User: The target is an endonuclease VII domain-containing protein from Actinomycetes, possibly just one domain of it, and the binder is a 68-residue minibinder.

Target sequence: MTHHRAKRAATKAKSHARYVQNTYKLPPGMYPAILAAQGGRCYICQRASGRARMLAVDHDHSCCPGGESCGKCVRSLLCSPCNQLLGHLRDDVEALRRAVVVIRDKPAQAVINSLN

Starting binder: MLEEAKREFREVLKELGYSEEEIEELVEEYEEIARDVIEYVLEEGRPTEANIDFLIDILIEDFLEYIQ

Modelled complex:
Amino acid sequence: MTHHRAKRAATKAKSHARYVQNTYKLPPGMYPAILAAQGGRCYICQRASGRARMLAVDHDHSCCPGGESCGKCVRSLLCSPCNQLLGHLRDDVEALRRAVVVIRDKPAQAVINSLN
Amino acid sequence: MLEEAKREFREVLKELGYSEEEIEELVEEYEEIARDVIEYVLEEGRPTEANIDFLIDILIEDFLEYIQ
Repeated sequence: MTHHRAKRAATKAKSHARYVQNTYKLPPGMYPAILAAQGGRCYICQRASGRARMLAVDHDHSCCPGGESCGKCVRSLLCSPCNQLLGHLRDDVEALRRAVVVIRDKPAQAVINSLN
Repeated sequence: MLEEAKREFREVLKELGYSEEEIEELVEEYEEIARDVIEYVLEEGRPTEANIDFLIDILIEDFLEYIQ
């Protein structure tokens, strides 16, 4: 009988929704709506599913510096590694642009070639 | 945080008059439900004391509803 499993899942989902509402000011139903709009996956890597591990609510810390959001600065749902990536780079868009250059252009090659 | 939540839940069950044997069984089941939410919160970042207090309160409240 799957009654206990379904009831436990519903209780967990209720607690999660209440925590998200209190912390990020997202009303019930909003977290799943955002997740669906992202294709059910982490916005950045597009691999991490929200099924195995609930995705973190990412917000703009320049708007709300602490661990809570006003609800108007929520940016996306991210897996833990992608959320930590933004935190490591301190949300610096120019650092992210440089990362694109590293991957695309391999800038060290210009230096390597000049010393041959 | 999980151990703190379990301690508080045990105290609530004692106040409600559950036997020690019943409490041990209920705390085990509570742990299964609470673990995933607590791990999620901890992986998101560093929750504030207020966030922790709120989370523990709603986990206990929602589990008491579950067993009734």

Where do they meet?

Model: The binder's second and third helices lie against a helical stretch of the target, from K7 to Y24, and the loop and strand from R53 to V57. The site mixes positive charges with aromatic and other nonpolar side chains. All structures and binding outcomes here come from computer prediction, not measurement.

User: The first trial makes I58F and L59I in the binder. Would you keep that variant or drop it?

Model: Drop it; predicted binding suffers. Binder I58 rests against target S15, R18 and Y19, while L59 only grazes S15. The variant has no reliable placement on the target. A phenyl ring may be too bulky at 58, but either substitution could be responsible.

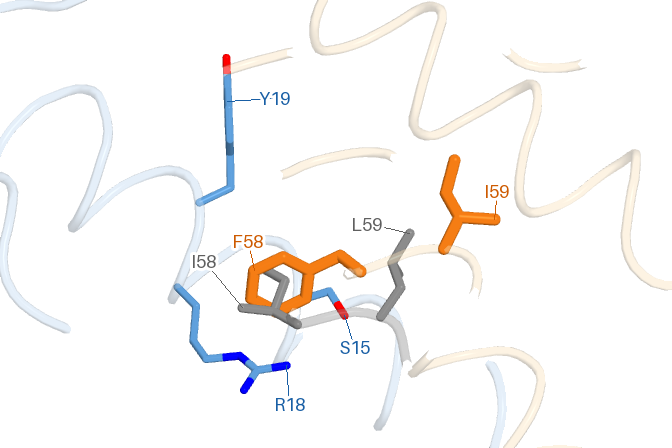
I58F and L59I near target S15, R18 and Y19, with old side chains gray, new ones orange and target residues blue. Each close-up shows one of several predicted models, with close polar atoms joined by dashes; the text follows the consensus of the predictions, so the two can differ.

User: Suppose someone swaps in E43K. Is that an upgrade?

Model: No, a predicted downgrade. Binder E43, on the second helix, forms a salt bridge with target R53. Lysine puts like charges together, which may be why this variant finds no convincing pose, though the cost could depend on the surrounding sequence.

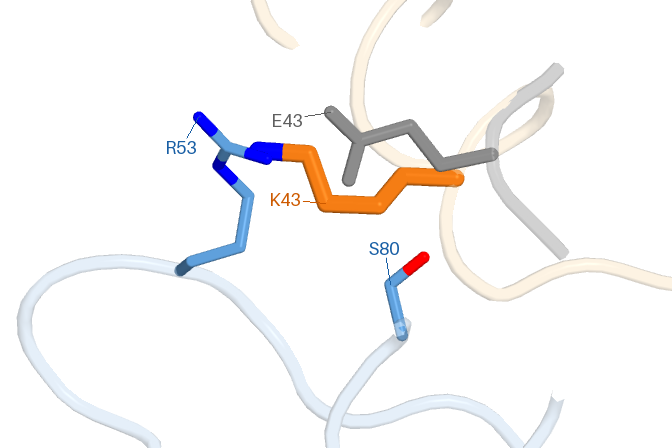
E43K laid onto the earlier design's pose, beside target R53 and S80.

User: Is the F9L variant predicted to bind more tightly than the parent sequence, the best so far?

Model: Yes, more tightly in the prediction, so F9L is carried forward. Neither residue at this first-helix position keeps contact with the target, but binder E29 and Y66 gain hydrogen bonds to target H4. The smaller side chain may let the helices settle differently.

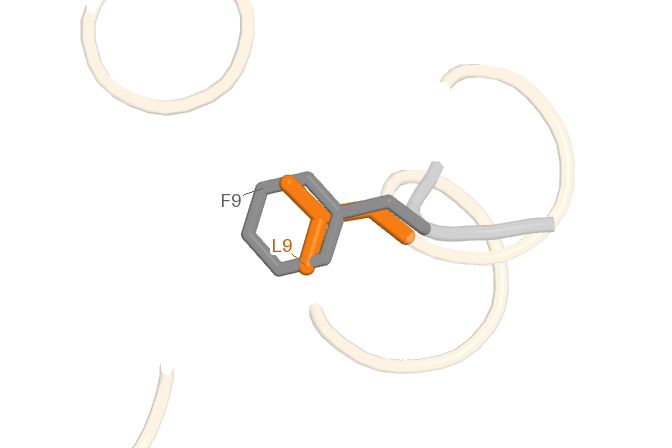
F9L, with no target residue near enough to draw.

User: Keep or drop E44Q with A50K?

Model: Keep both; modelled binding improves. Binder E44 lies against target Y24 and A56, hydrogen bonding to Y24 and the V57 backbone. Neutral glutamine retains the Y24 bond and the A56 contact. On the third helix, K50 brushes target E68, where alanine has no lasting contact. A weak charge attraction might help, but the trial cannot separate the substitutions.

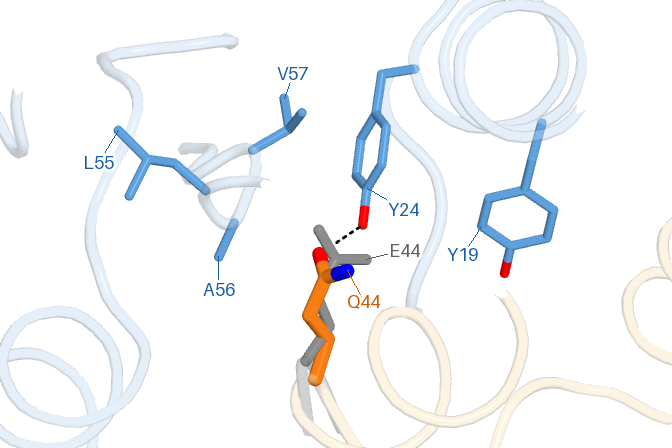
E44Q among target Y19, Y24, L55, A56 and V57.

User: Would R7E together with E43K be an upgrade?

Model: No, a large predicted downgrade, with no dependable pose. Binder R7, on the first helix, has no stable target contact, while E43K again removes the partner of target R53. Either charge reversal could contribute.

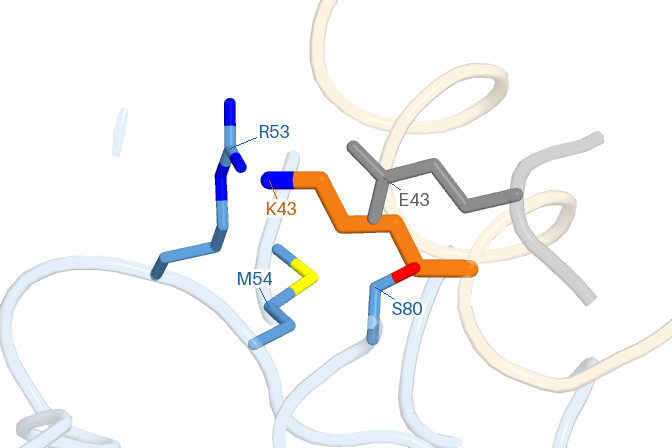
E43K laid onto the earlier design's pose, near target R53, M54 and S80.

User: Does V12I tighten predicted binding?

Model: No, it is computed to bind about as tightly, so the parent sequence stays. Neither valine nor the slightly larger isoleucine engages the target from this first-helix position.

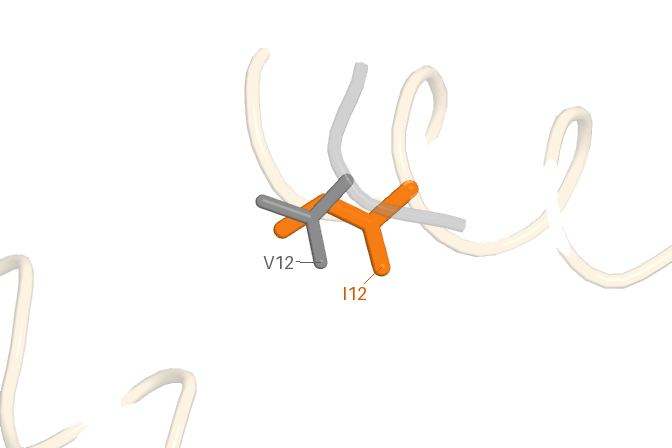
V12I, with no target residue within drawing range.

User: Would you keep Y30F with I52K?

Model: Keep them; predicted binding improves. Binder positions 30 and 52, on the second and third helices, make no persistent target contact before or after, and binder Y66 loses its backbone hydrogen bond with target K7. The contacts explain neither the gain nor which substitution supplies it.

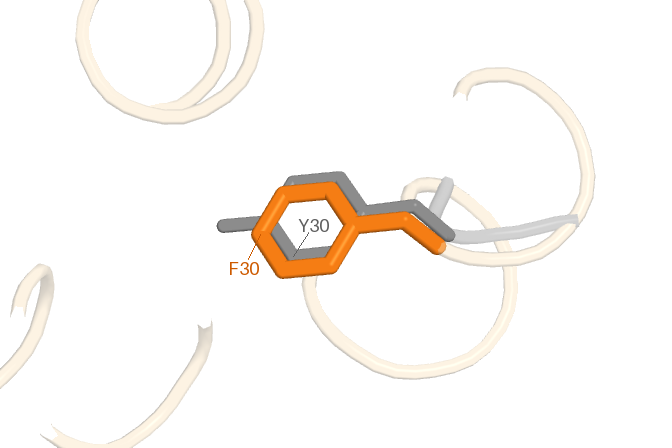
Y30F, with no target residue close enough to show.

User: Suppose E8R and E43K go in together. An upgrade?

Model: No, more of a wash in the prediction, and neither is adopted. Binder position 8, on the first helix, stays off the interface. K43 gives up the salt bridge to target R53 and only skims S80, so that bridge appears dispensable in this sequence.

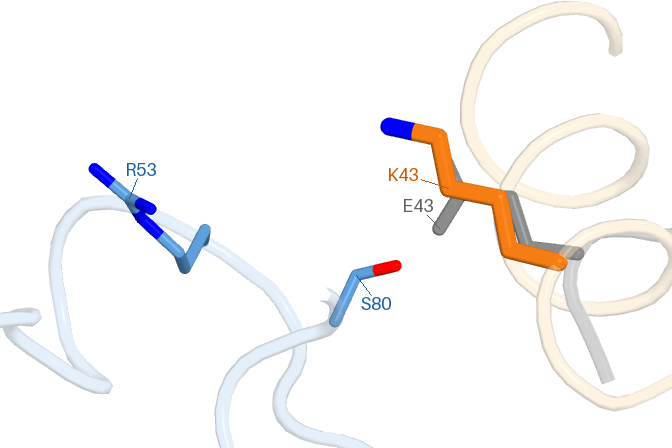
E43K near target R53 and S80.

User: Is F54I with L59R expected to bind more tightly than the parent sequence?

Model: No, far less tightly, and the prediction settles on no clear pose. Binder F54 lies against target Y19 and N22, while L59 just reaches S15. Isoleucine removes a broad aromatic surface, and arginine brings positive charge toward an already positive helix. Either might do the damage.

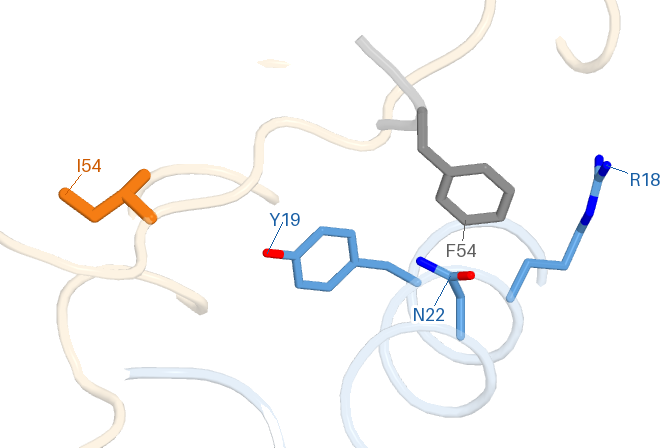
F54I laid onto the earlier design's pose, by target R18, Y19 and N22.

User: Keep or drop L59I with E61D?

Model: Drop them; predicted binding suffers greatly. Binder I59 grazes target S15 as leucine does, but D61 loses the salt bridge E61 makes with target R18. Elsewhere, binder V37 gains target S15, and binder Y66 regains its bond with target K7 but leaves T11. Aspartate may be too short to reach R18, although L59I, also present in the first trial, could share the blame.

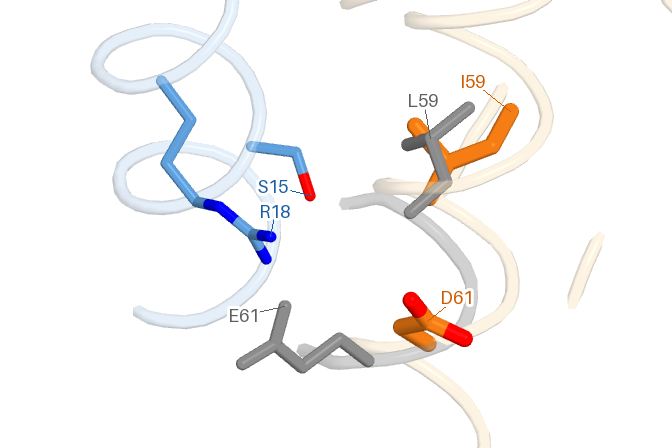
L59I and E61D beside target S15 and R18.

User: Would swapping in N51E and D62S be an upgrade?

Model: No, a steep predicted downgrade, leaving the binder's placement uncertain. In the parent sequence, binder N51 hydrogen bonds to target N22 and E68, while D62 forms salt bridges with target K14 and R18 and a hydrogen bond with S15. Glutamate at 51 could repel E68, and serine at 62 has no charge to offer. Both are plausible causes.

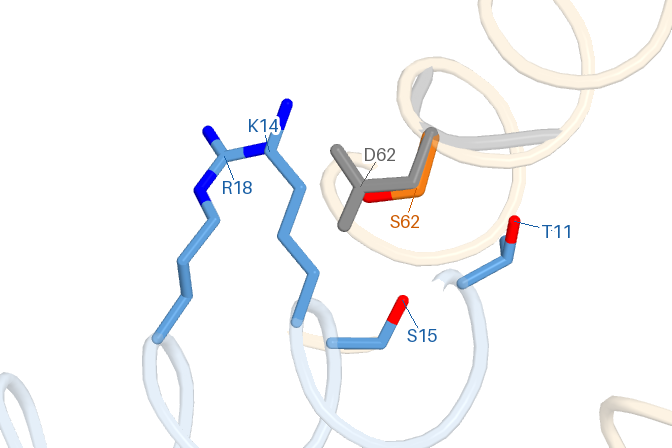
D62S laid onto the earlier design's pose, near target T11, K14, S15 and R18.

User: Does E8R alone tighten predicted binding?

Model: No, modelled binding is about the same, and the parent sequence stands. Binder position 8 remains out of contact, though binder Y66 recovers its backbone bond with target K7. This suggests E8R is not masking a large cost of E43K when the two are paired.

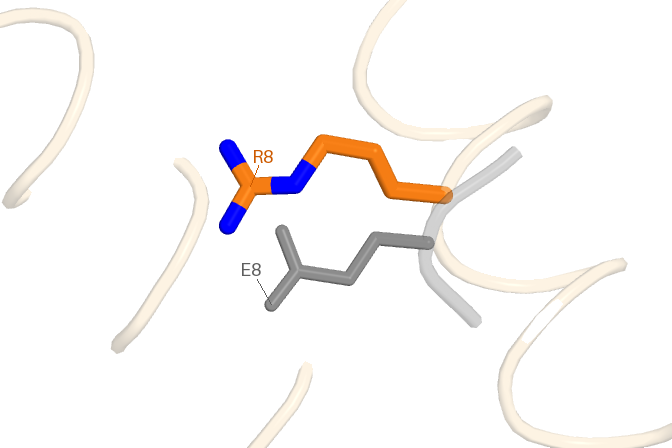
E8R, with no target residue near enough to appear.

User: Would you keep or drop Y40F?

Model: Keep it; computed binding improves. Binder Y40, on the second helix, nestles among target H16, V20, M54, L55 and A56 and hydrogen bonds to the L55 backbone. Phenylalanine loses that bond and trades A56 for V57. Binder Q44 regains its packing against target Y24 and its bond to the V57 backbone, while binder V37 shifts from target K12 to H16. This largely nonpolar pocket seems to suit a ring without a hydroxyl.

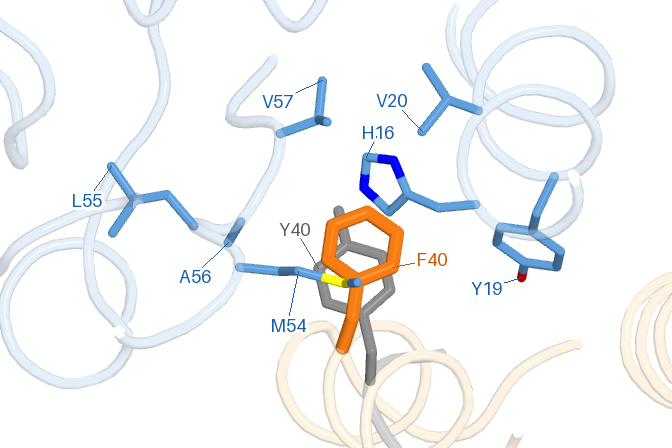
Y40F among target H16, Y19, V20, M54, L55, A56 and V57.

User: Suppose V37I goes in. Is that an upgrade?

Model: No, a predicted wash, so valine stays. Binder V37 touches target H16, and the larger isoleucine also reaches K12, S15 and M54, while binder N51 loses contact with target Y19. The position apparently has room for extra bulk without rewarding it.

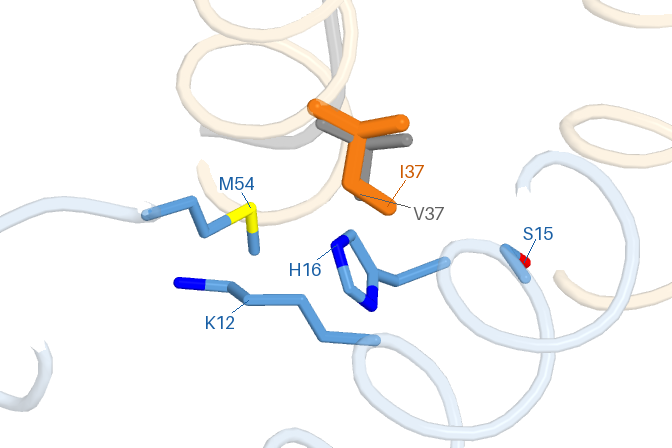
V37I beside target K12, S15, H16 and M54.

User: Is V37S with Q44K predicted to bind more tightly?

Model: No, far less tightly in the prediction. Binder S37 only brushes target K12, S15, H16 and M54. Binder K44 keeps the hydrogen bond to the target's V57 backbone but loses glutamine's contacts with Y24 and A56. Binder D36 also stops packing against target K12, and binder F40 against target V57. Small, polar serine may leave a gap, but this trial alone cannot assign the loss.

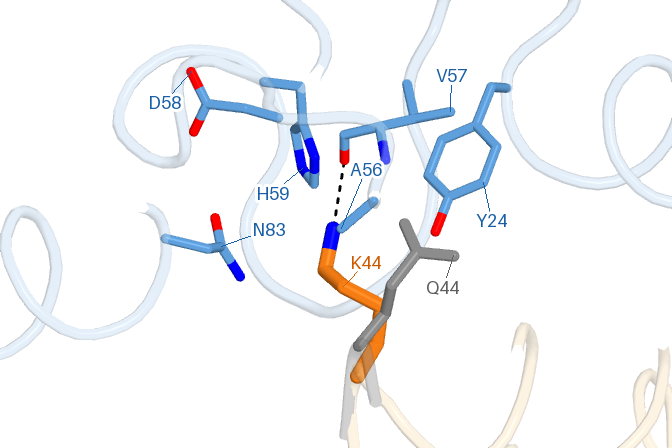
Q44K near target Y24, A56, V57, D58, H59 and N83.

User: And Q44K alone: keep or drop?

Model: Either way; predicted binding hardly shifts, so Q44 stays. Binder K44 again holds only the target's V57 backbone, while binder F40 gains target Y31 and binder E43 hydrogen bonds to target S80. Since lysine is tolerated, the previous loss probably comes from V37S, alone or in combination with it.

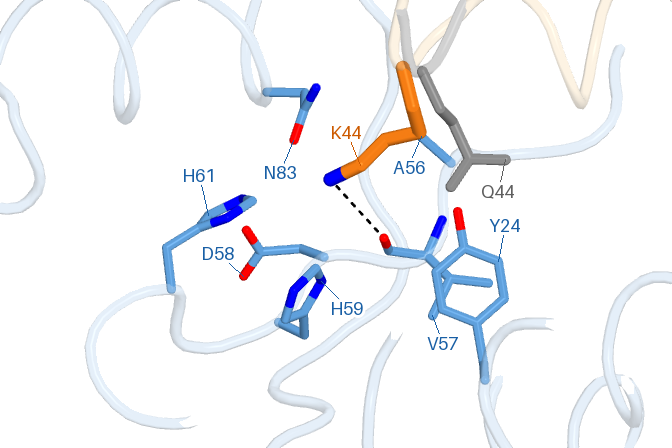
Q44K near target Y24, A56, V57, D58, H59, H61 and N83.

User: Which design comes out best overall?

Model: The one carrying F9L, Y30F, Y40F, E44Q, A50K and I52K. It is predicted to bind far better than the start, with a confidently modelled interface.

Final binder: MLEEAKRELREVLKELGYSEEEIEELVEEFEEIARDVIEFVLEQGRPTEKNKDFLIDILIEDFLEYIQ

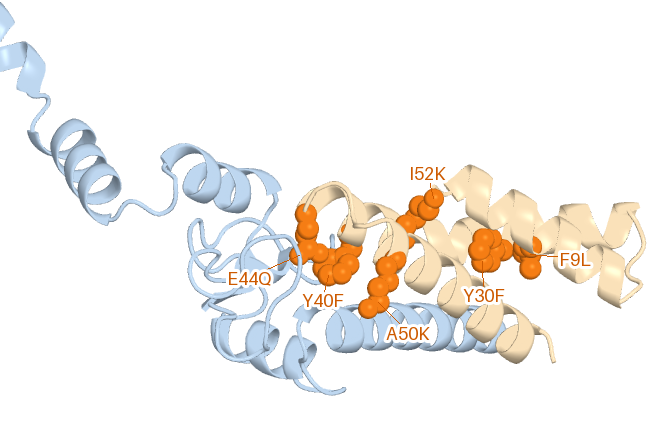
The whole final complex, target pale blue and binder pale orange, with side chains that differ from the start as orange spheres.

User: What does this target want from a binder?

Model: The predictions favor a nonpolar center with acidic and polar residues around it. At binder position 40, they prefer phenylalanine to tyrosine against target H16, V20, M54, L55 and V57. Position 37 takes valine or isoleucine, and serine looks risky. Binder V41, F54, L55 and I58 cover target Y19, while I33 and Y66 lie along the target helix near R8.

Among the polar contacts, binder D36 pairs with target K12, and binder E61, D62 and E65 meet target K14 and R18. Binder N51 bonds to target N22 and E68, and position 44 accepts glutamine or lysine for reaching the target's V57 backbone. Binder E43 pairs with target R53, though its importance seems to vary with the sequence.

The predictions argue against shortening or neutralizing the acids at binder 61 and 62, acidifying 51, or altering 54, 58 and 59, with the caution that all those substitutions come in pairs. Changes away from the interface, such as F9L, can also improve predicted binding, while extra contacts alone do not guarantee a gain.